# Editing a nanobody against an Enterococcaceae transcriptional regulator

The target is a transcriptional regulator from Enterococcaceae, possibly a single domain of it.

Target sequence: MLSPEVKKIFEKYNGTLPTKIAVQHGINRETLRKAALRNDIEKVGRGIYLLHDAIEDDLFSTQAIYSRGIYSHETALMLYNYGTFSPFKHHMTFPQGYNSKVFKESKIKPTFVSKKYYDLGVTQVDTWFGNPVNVYDRERTVLDMLVSPTALAFTLEEMWRDYLDDDEKDLDMLKKYARLLNREYALEGIDVIGIK

Starting nanobody, numbered sequentially along the chain: QVQLVESGGGLVQAGGSLRLSCAASGRTDITKGMGWFRQAPGKEREFVAAITFALSDTYYADSVKGRFTISRDNAKNTVYLQMNSLKPEDTAVYYCAALRIVVDLSDPSEYDYWGQGTQVTVSS

Computed backbone of the complex, before any changes:
Amino acid sequence: MLSPEVKKIFEKYNGTLPTKIAVQHGINRETLRKAALRNDIEKVGRGIYLLHDAIEDDLFSTQAIYSRGIYSHETALMLYNYGTFSPFKHHMTFPQGYNSKVFKESKIKPTFVSKKYYDLGVTQVDTWFGNPVNVYDRERTVLDMLVSPTALAFTLEEMWRDYLDDDEKDLDMLKKYARLLNREYALEGIDVIGIK
Amino acid sequence: QVQLVESGGGLVQAGGSLRLSCAASGRTDITKGMGWFRQAPGKEREFVAAITFALSDTYYADSVKGRFTISRDNAKNTVYLQMNSLKPEDTAVYYCAALRIVVDLSDPSEYDYWGQGTQVTVSS
């Protein structure tokens, strides 16, 4: 039976508790391991625990493992409810210098960028389960998608339509990011679907 | 839309320590990082330290590395500068600044909001 203190921390994170985050709240790693052995909680991956009856917040737990990964591209589109595409892998962006072999056979689709651009547009949004994750903002996401070699034309069309309809859009910021990233050509390239 | 208020400045002897605070209010949701700058009389404003909010990356001027530590309160909207092993050349008005876009944290022109400053004086 979980102590009230431990149960309160699980509930703070809506039933998904990475070990790294538990330690930040003062919970001993052995406490979680023993609780899982007693079947008070479920271990659902290395360093990830779940309350029984909870659904794992996969984006939250994944980013706790890959803490330098920023959700980007199609995964960011999904977080903003742009379009209908549901990516099979979590698309995350990392700074240059990561060993790309760590992502082989993982659920991560990695992109690597220079440190100069890595922090540009980073923000937090809540997952559907209510936990905060790091993601590129709407404007950085649009520009990343426009230059993506694997993005489908239909996905780009839906993205642009939903972006233009979004009250939270910032077209001046989009243009500023395009200059900073040297991607102004990509904005000209979407003239077929219109820029207002 | 963002207001920044520094506190914690004062007079301290060389080798001593001081902790500066910067409280942010208003539309703090649009800020993505904060930094500290300082200006001695007759000199240009210079970069001291900065922290990004989403990733908690920290940056320091070479002159303060190992002596100063920038941190952010978990309660948010407040950034600290712990200054240890203070030297007379650290004497300056210290300014807190916030930015909306993280590109070059050492460039004062990238910062959108500025506090009024707090005086730090280090005596021999």

All structures here are computational predictions, and every outcome is computed from the modelled interface rather than measured.

## Step 1: I101A

The binder with I101A is predicted to bind the target more avidly than the starting design. In CDR3, Ile101 rests against Met173 and Lys176 on a target helix, whereas Ala101 keeps only Met173. A gain despite less contact suggests that a small side chain lets the loop settle more comfortably. I101A becomes the current lead.

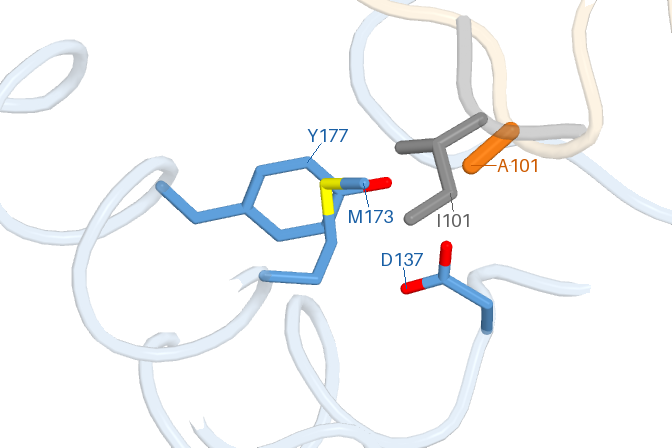
I101A near target Asp137, Met173 and Tyr177, with the old binder laid onto the new pose, the old side chain gray, the new one orange and target residues blue. Each close-up shows one of several predicted models, with close polar atoms joined by dashes; the text counts only contacts that most of the models share.

## Step 2: L55M

For the L55M variant, we'd expect binding on par with the current lead's. Leu55, in CDR2, sits against a largely hydrophobic target patch of Ile70, Tyr118 and Val122. Methionine keeps Val122 and trades the others for Asn134. A flexible, nonpolar chain of similar size seems an adequate substitute, but Leu55 stays.

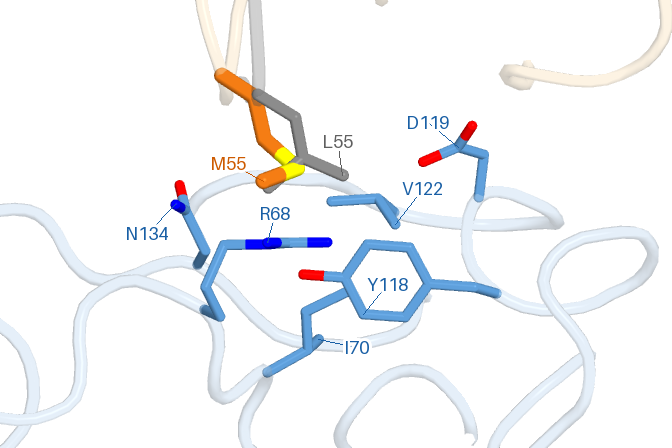
L55M among target Arg68, Ile70, Tyr118, Asp119, Val122 and Asn134.

## Step 3: A101P and V102T

At first look, A101P with V102T seems to hurt predicted binding. Pro101 keeps target Met173, adds Tyr177 and makes a backbone hydrogen bond to Lys176. Its CDR3 neighbour fares differently: Val102 lies against target Asp119 and hydrogen-bonds backbone to backbone with Gly121, while Thr102 only grazes Leu120 and Leu180.

Proline's rigidity or threonine's polarity may unseat the loop, but their effects cannot be separated. Neither edit is kept.

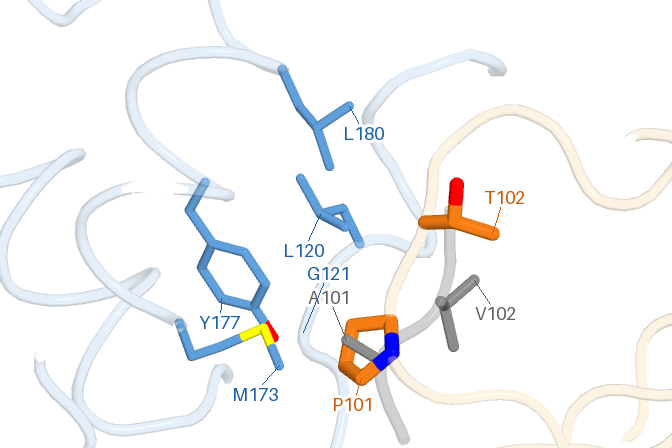
A101P and V102T near target Leu120, Gly121, Met173, Tyr177 and Leu180, with the old binder laid onto the new pose.

## Step 4: L55K

Think of L55K as a downgrade to predicted binding. Lysine still lies along target Tyr118 and Val122 and forms a salt bridge with Asp119, but it gives up Ile70. The binder's Asp57 also loses its salt bridge to target Arg68. The new ion pair apparently does not repay the cost of putting a charge on this hydrophobic patch, and Leu55 remains.

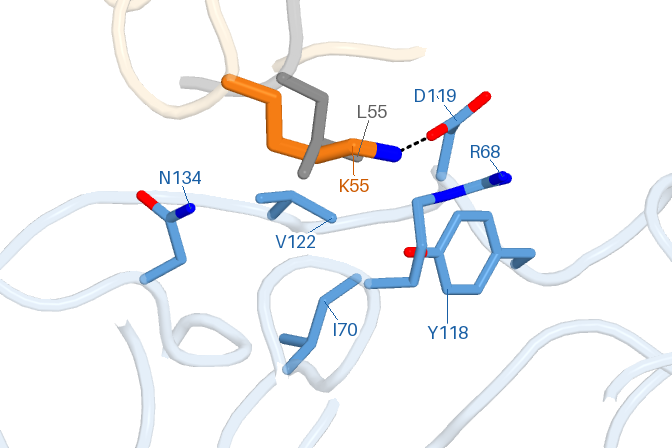
L55K with target Arg68, Ile70, Tyr118, Asp119, Val122 and Asn134.

## Step 5: Y59M and A101G

Computed affinity following Y59M and A101G turns out about the same. In CDR2, Tyr59 hydrogen-bonds to target Asp119, whereas Met59 finds no lasting contact. Gly101 leaves target Met173 and merely brushes Leu120 and Tyr177.

Elsewhere, the binder's Lys32 gains contact with target Val122 and Asp137, its Asp29 approaches the like-charged Glu168, and its Asp57 loses the bridge to Arg68. Gains and losses may cancel, and the current lead stands.

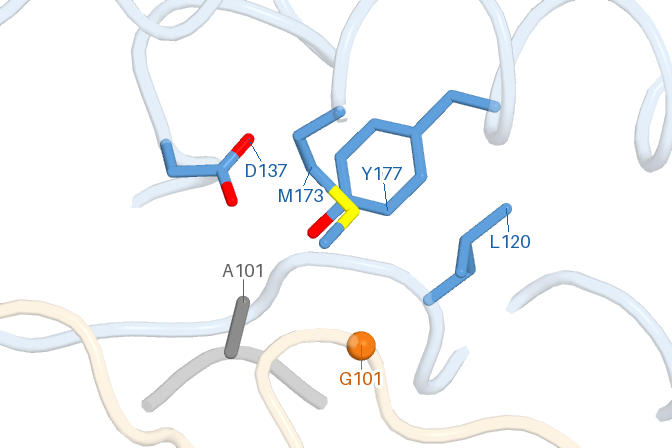
A101G near target Leu120, Asp137, Met173 and Tyr177.

## Step 6: K32R and L55A

The binder with K32R and L55A should, by prediction, bind far less avidly than the current lead. In the lead, Lys32 of CDR1 touches Thr123 on a target strand, and Leu55 covers Ile70, Tyr118 and Val122. The variant has no reliable pose from which to read new contacts. Alanine may be too short for the patch, though this pair alone cannot assign blame. Both edits are dropped.

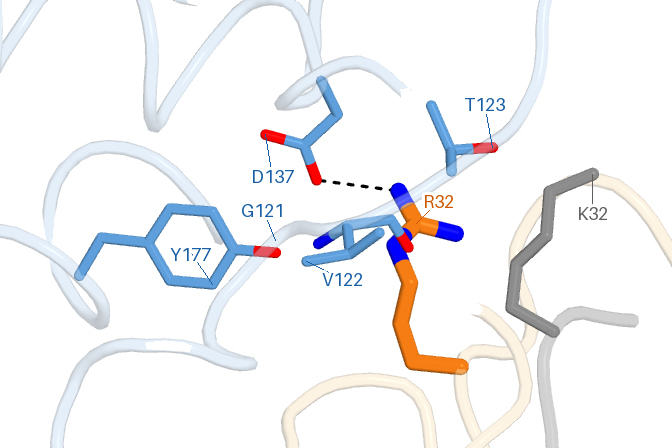
K32R with target Gly121, Val122, Thr123, Asp137 and Tyr177.

## Step 7: L55F and E110R

For the variant with L55F and E110R, we'd expect much weaker binding than the current lead's. Again the model cannot place the binder with confidence. A rigid ring may not fit where Leu55 meets target Ile70, Tyr118 and Val122. Meanwhile, Glu110 in CDR3 forms a salt bridge with target Lys176, and arginine would turn that attraction into repulsion. Either edit could be responsible, and neither is carried forward.

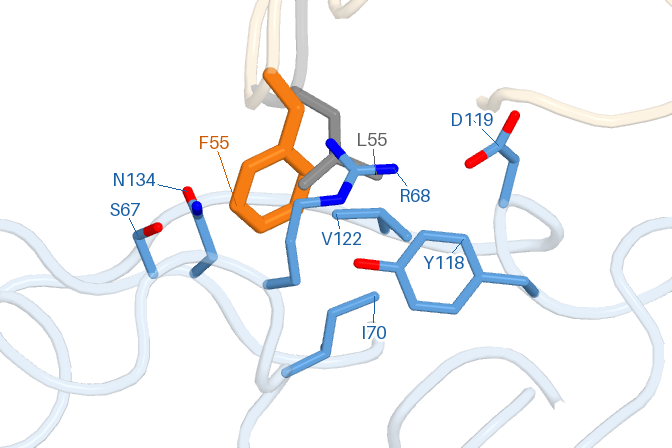
L55F, laid onto the earlier design's pose, with target Ser67, Arg68, Ile70, Tyr118, Asp119, Val122 and Asn134.

## Step 8: D57Y

On a quick pass, D57Y seems to hurt modelled binding. Asp57, in CDR2, pairs with Arg68 on a target loop but also sits near the negative Asp119. Tyrosine removes both interactions and leans on target Tyr118, while the binder's Val103 picks up Leu180. The salt bridge appears to be worth more than the added packing and the relief from repulsion, so Asp57 stays.

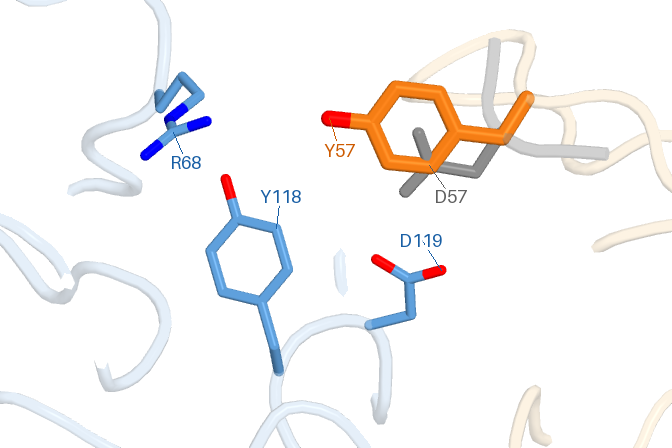
D57Y beside target Arg68, Tyr118 and Asp119.

## Step 9: R100H and V103I

Think of R100H with V103I as a neutral change for predicted binding. In CDR3, Arg100 only just reaches target Asp170, and histidine makes no sustained contact, so little seems lost there. Val103 touches target Leu120 and Tyr177, while the longer Ile103 lies along the helix at Met173, Lys176 and Tyr177. The rearrangement brings no net benefit, and neither edit is kept.

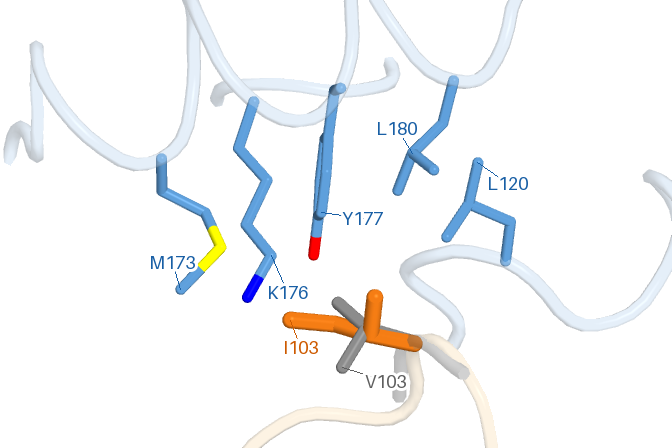
V103I among target Leu120, Met173, Lys176, Tyr177 and Leu180.

## Step 10: L55G

Predicted affinity following L55G turns out far lower. Glycine leaves no side chain to cover target Ile70, Tyr118 and Val122, and it makes the CDR2 backbone more flexible. No dependable pose emerges. Since this edit comes alone, it supports the idea that Leu55 is a hydrophobic anchor, and the current lead retains it.

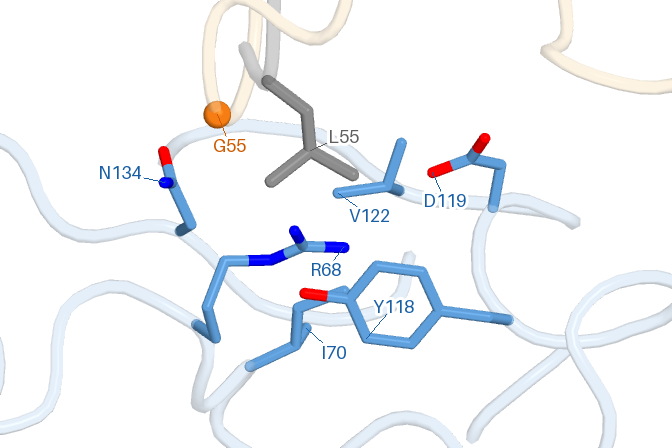
L55G with target Arg68, Ile70, Tyr118, Asp119, Val122 and Asn134.

## Step 11: V103F

The binder with V103F is expected to bind far more avidly than the current lead. Where valine touches target Leu120 and Tyr177, phenylalanine reaches Lys116, Tyr117 and Leu180. An aromatic ring, a leucine and the hydrocarbon stem of a lysine plausibly suit its broad nonpolar face.

The binder also gains a hydrogen bond from Lys32 to target Tyr177 and a contact between Ala101 and target Lys176. V103F joins I101A in the current lead.

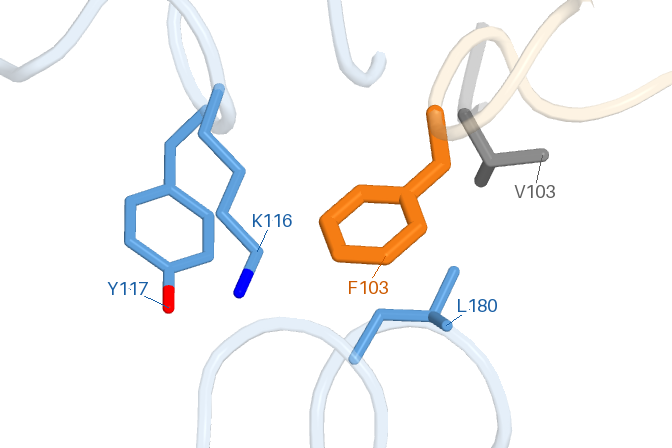
V103F with target Lys116, Tyr117 and Leu180, the old binder laid onto the new pose.

## Step 12: R100K

For the R100K variant, we'd expect weaker binding than the current lead's. In this lead, Arg100 forms a salt bridge with target Asp170 and rests on Met173. Lysine keeps the charge and the Met173 contact but misses the bridge, and the binder's Lys32 loses its hydrogen bond to Tyr177. Arginine's longer reach may matter in this setting, and Arg100 is retained.

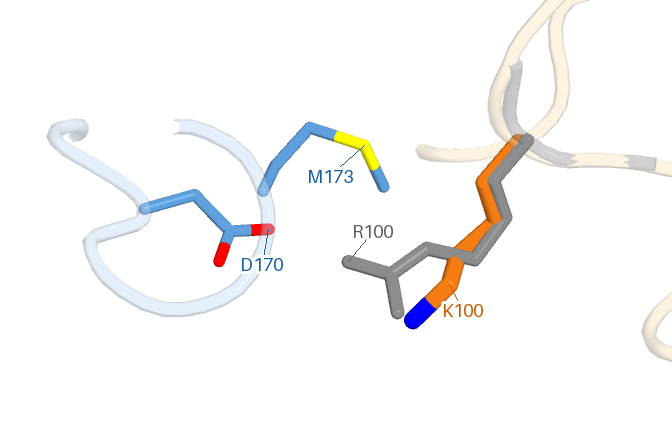
R100K next to target Asp170 and Met173.

## Step 13: F53L and V102I

A first pass on F53L with V102I suggests that they help predicted binding. Position 53, in CDR2, has no consistent target contact as either residue, and Ile102 lies against target Asp119 just as valine does. The binder's Leu55 adds target Asn134, while its Tyr59 loses the hydrogen bond to Asp119.

These contacts do not clearly explain the gain, and neither edit can take sole credit. Both enter the current lead.

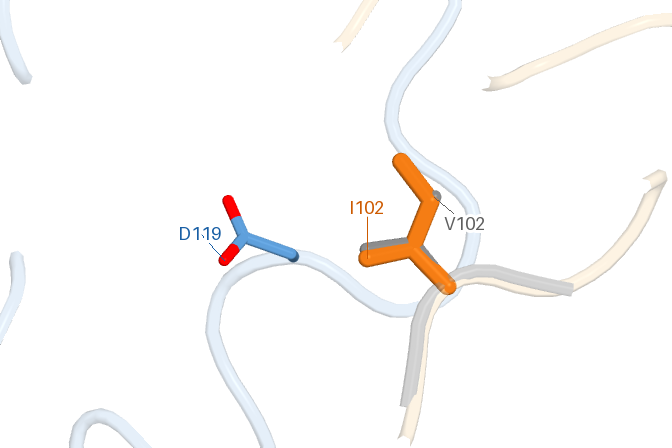
V102I against target Asp119.

## Step 14: K32R

Think of K32R as a neutral edit for modelled binding. Lys32 now touches target Val122 and Thr123, forms a salt bridge with Asp137 and hydrogen-bonds to Tyr177. Arginine preserves the bridge and the Thr123 contact, and hydrogen-bonds to the Val122 backbone instead of Tyr177.

Either long, positive side chain seems to serve. This points toward L55A as the problem in step 6, although the background differs. Lys32 stays.

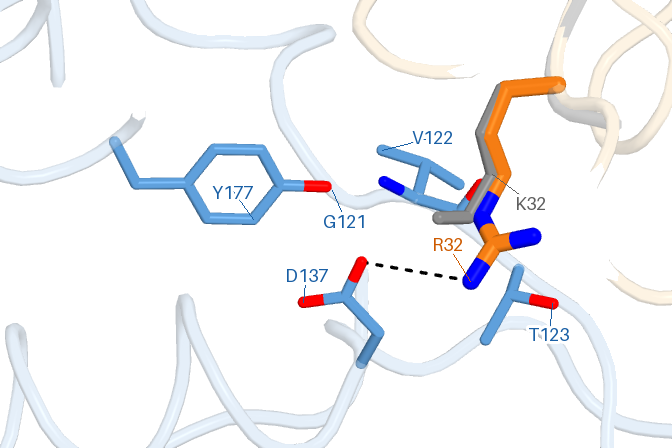
K32R among target Gly121, Val122, Thr123, Asp137 and Tyr177.

## Step 15: K32R and R100K

Computed affinity following K32R and R100K turns out essentially unchanged. Arg32 repeats its contacts from step 14, and Lys100 again keeps target Met173 but not Asp170. The binder's Asp29 no longer sits near the like-charged target Glu168, which may offset the missing bridge. The cost of R100K therefore seems to depend on its surroundings. The current lead is unchanged.

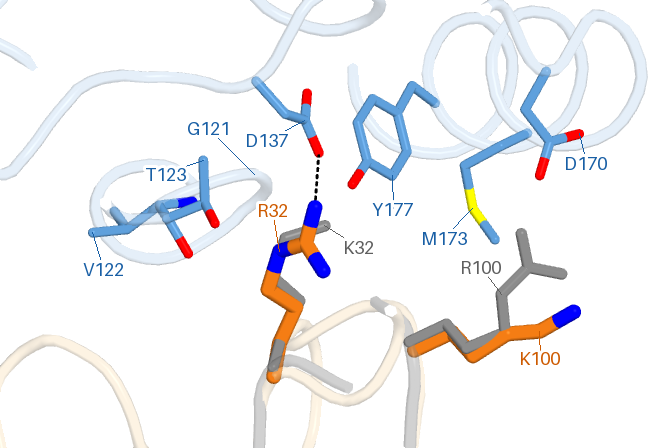
K32R and R100K with target Gly121, Val122, Thr123, Asp137, Asp170, Met173 and Tyr177.

## Step 16: S109N

The binder with S109N is predicted to bind about as avidly as the current lead. Position 109 lies in CDR3, but neither serine nor asparagine makes lasting contact with the target. Exchanging small polar residues away from the interface would be expected to do little, and the edit is not kept.

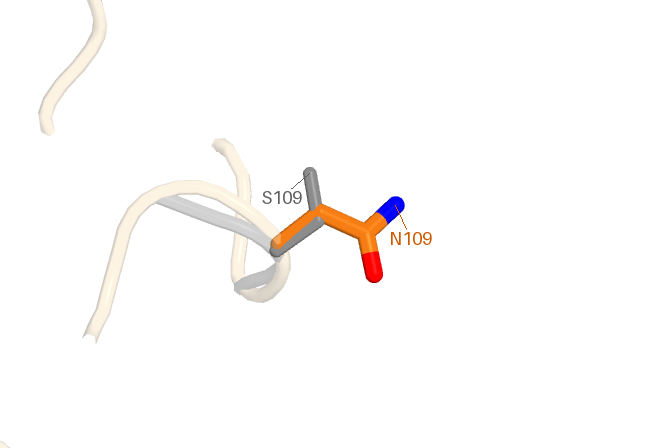
S109N, with no target residue close enough to be drawn.

## Step 17: F103P

For the F103P variant, we'd expect far weaker binding than the current lead's. Proline keeps target Leu180 but loses Lys116 and Tyr117. The binder's Ile102 leaves target Asp119, and its Lys32 gains Gly121 but loses the hydrogen bond to Tyr177. Proline probably fails to span the surface the aromatic ring covers, and its constrained backbone may also distort CDR3. Phe103 stays.

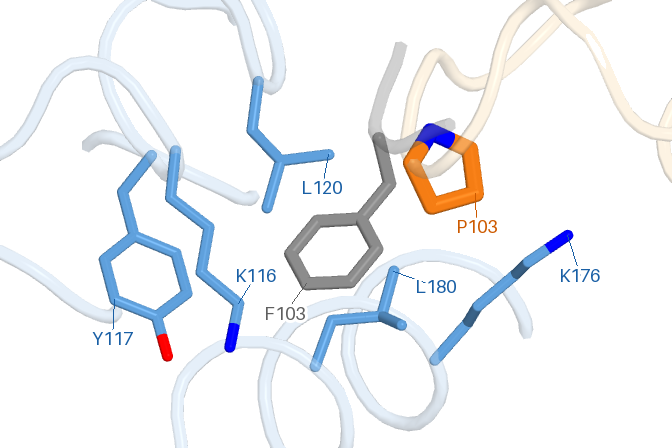
F103P near target Lys116, Tyr117, Leu120, Lys176 and Leu180.

## Step 18: A101K

At first look, A101K seems to hurt predicted binding severely. Ala101 sits against target Lys176, whereas lysine touches Met173 and forms salt bridges with Asp137 and Glu139. The whole pose shifts: the binder's Thr52, Asp57 and Tyr59 gain contacts with target Asp119 and its Asp29 moves off Glu168, but its Lys32 loses packing against Val122 and Asp137.

The long side chain may intrude on Lys32's place, so even new salt bridges can accompany a poorer fit. The edit is dropped.

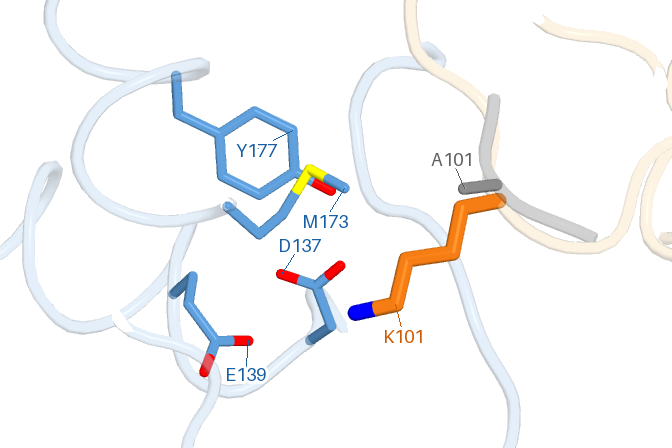
A101K with target Asp137, Glu139, Met173 and Tyr177, the old binder laid onto the new pose.

## The final design

The best design is the lead from step 13, carrying F53L, I101A, V102I and V103F. Its interface is modelled with confidence, and it is predicted to bind far more strongly than the starting nanobody.

Final sequence: QVQLVESGGGLVQAGGSLRLSCAASGRTDITKGMGWFRQAPGKEREFVAAITLALSDTYYADSVKGRFTISRDNAKNTVYLQMNSLKPEDTAVYYCAALRAIFDLSDPSEYDYWGQGTQVTVSS

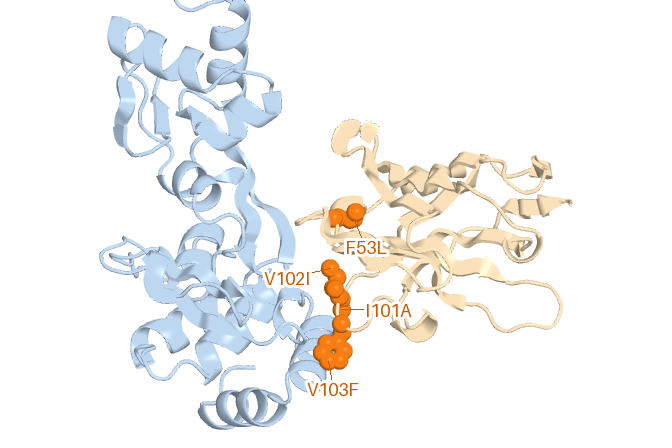
The whole final complex, with the target pale blue, the binder pale orange and the side chains that differ from the start as orange spheres.

## What this target wants from a binder

The predictions favor two hydrophobic anchors. Binder position 103 does best with phenylalanine against target Lys116, Tyr117 and Leu180. Position 55 suits a medium-sized nonpolar chain, leucine or methionine, on the patch around target Ile70, Tyr118 and Val122. Within CDR3, they also favor a small residue at 101, with alanine beside the target helix, and valine or isoleucine at 102 against target Asp119.

Around these anchors, the models favor complementary charges: binder Lys32 or Arg32 with target Asp137, binder Asp57 with target Arg68, and, depending on context, binder Arg100 with target Asp170. Binder Glu110 pairs with target Lys176, though its contribution is never isolated.

The predictions argue against glycine or lysine at 55, tyrosine at 57, lysine at 101 and proline at 103. Alanine or phenylalanine at 55, proline at 101, threonine at 102 and arginine at 110 are suspect, but appear only in paired edits. Above all, they disfavor gaining a salt bridge at the expense of existing packing.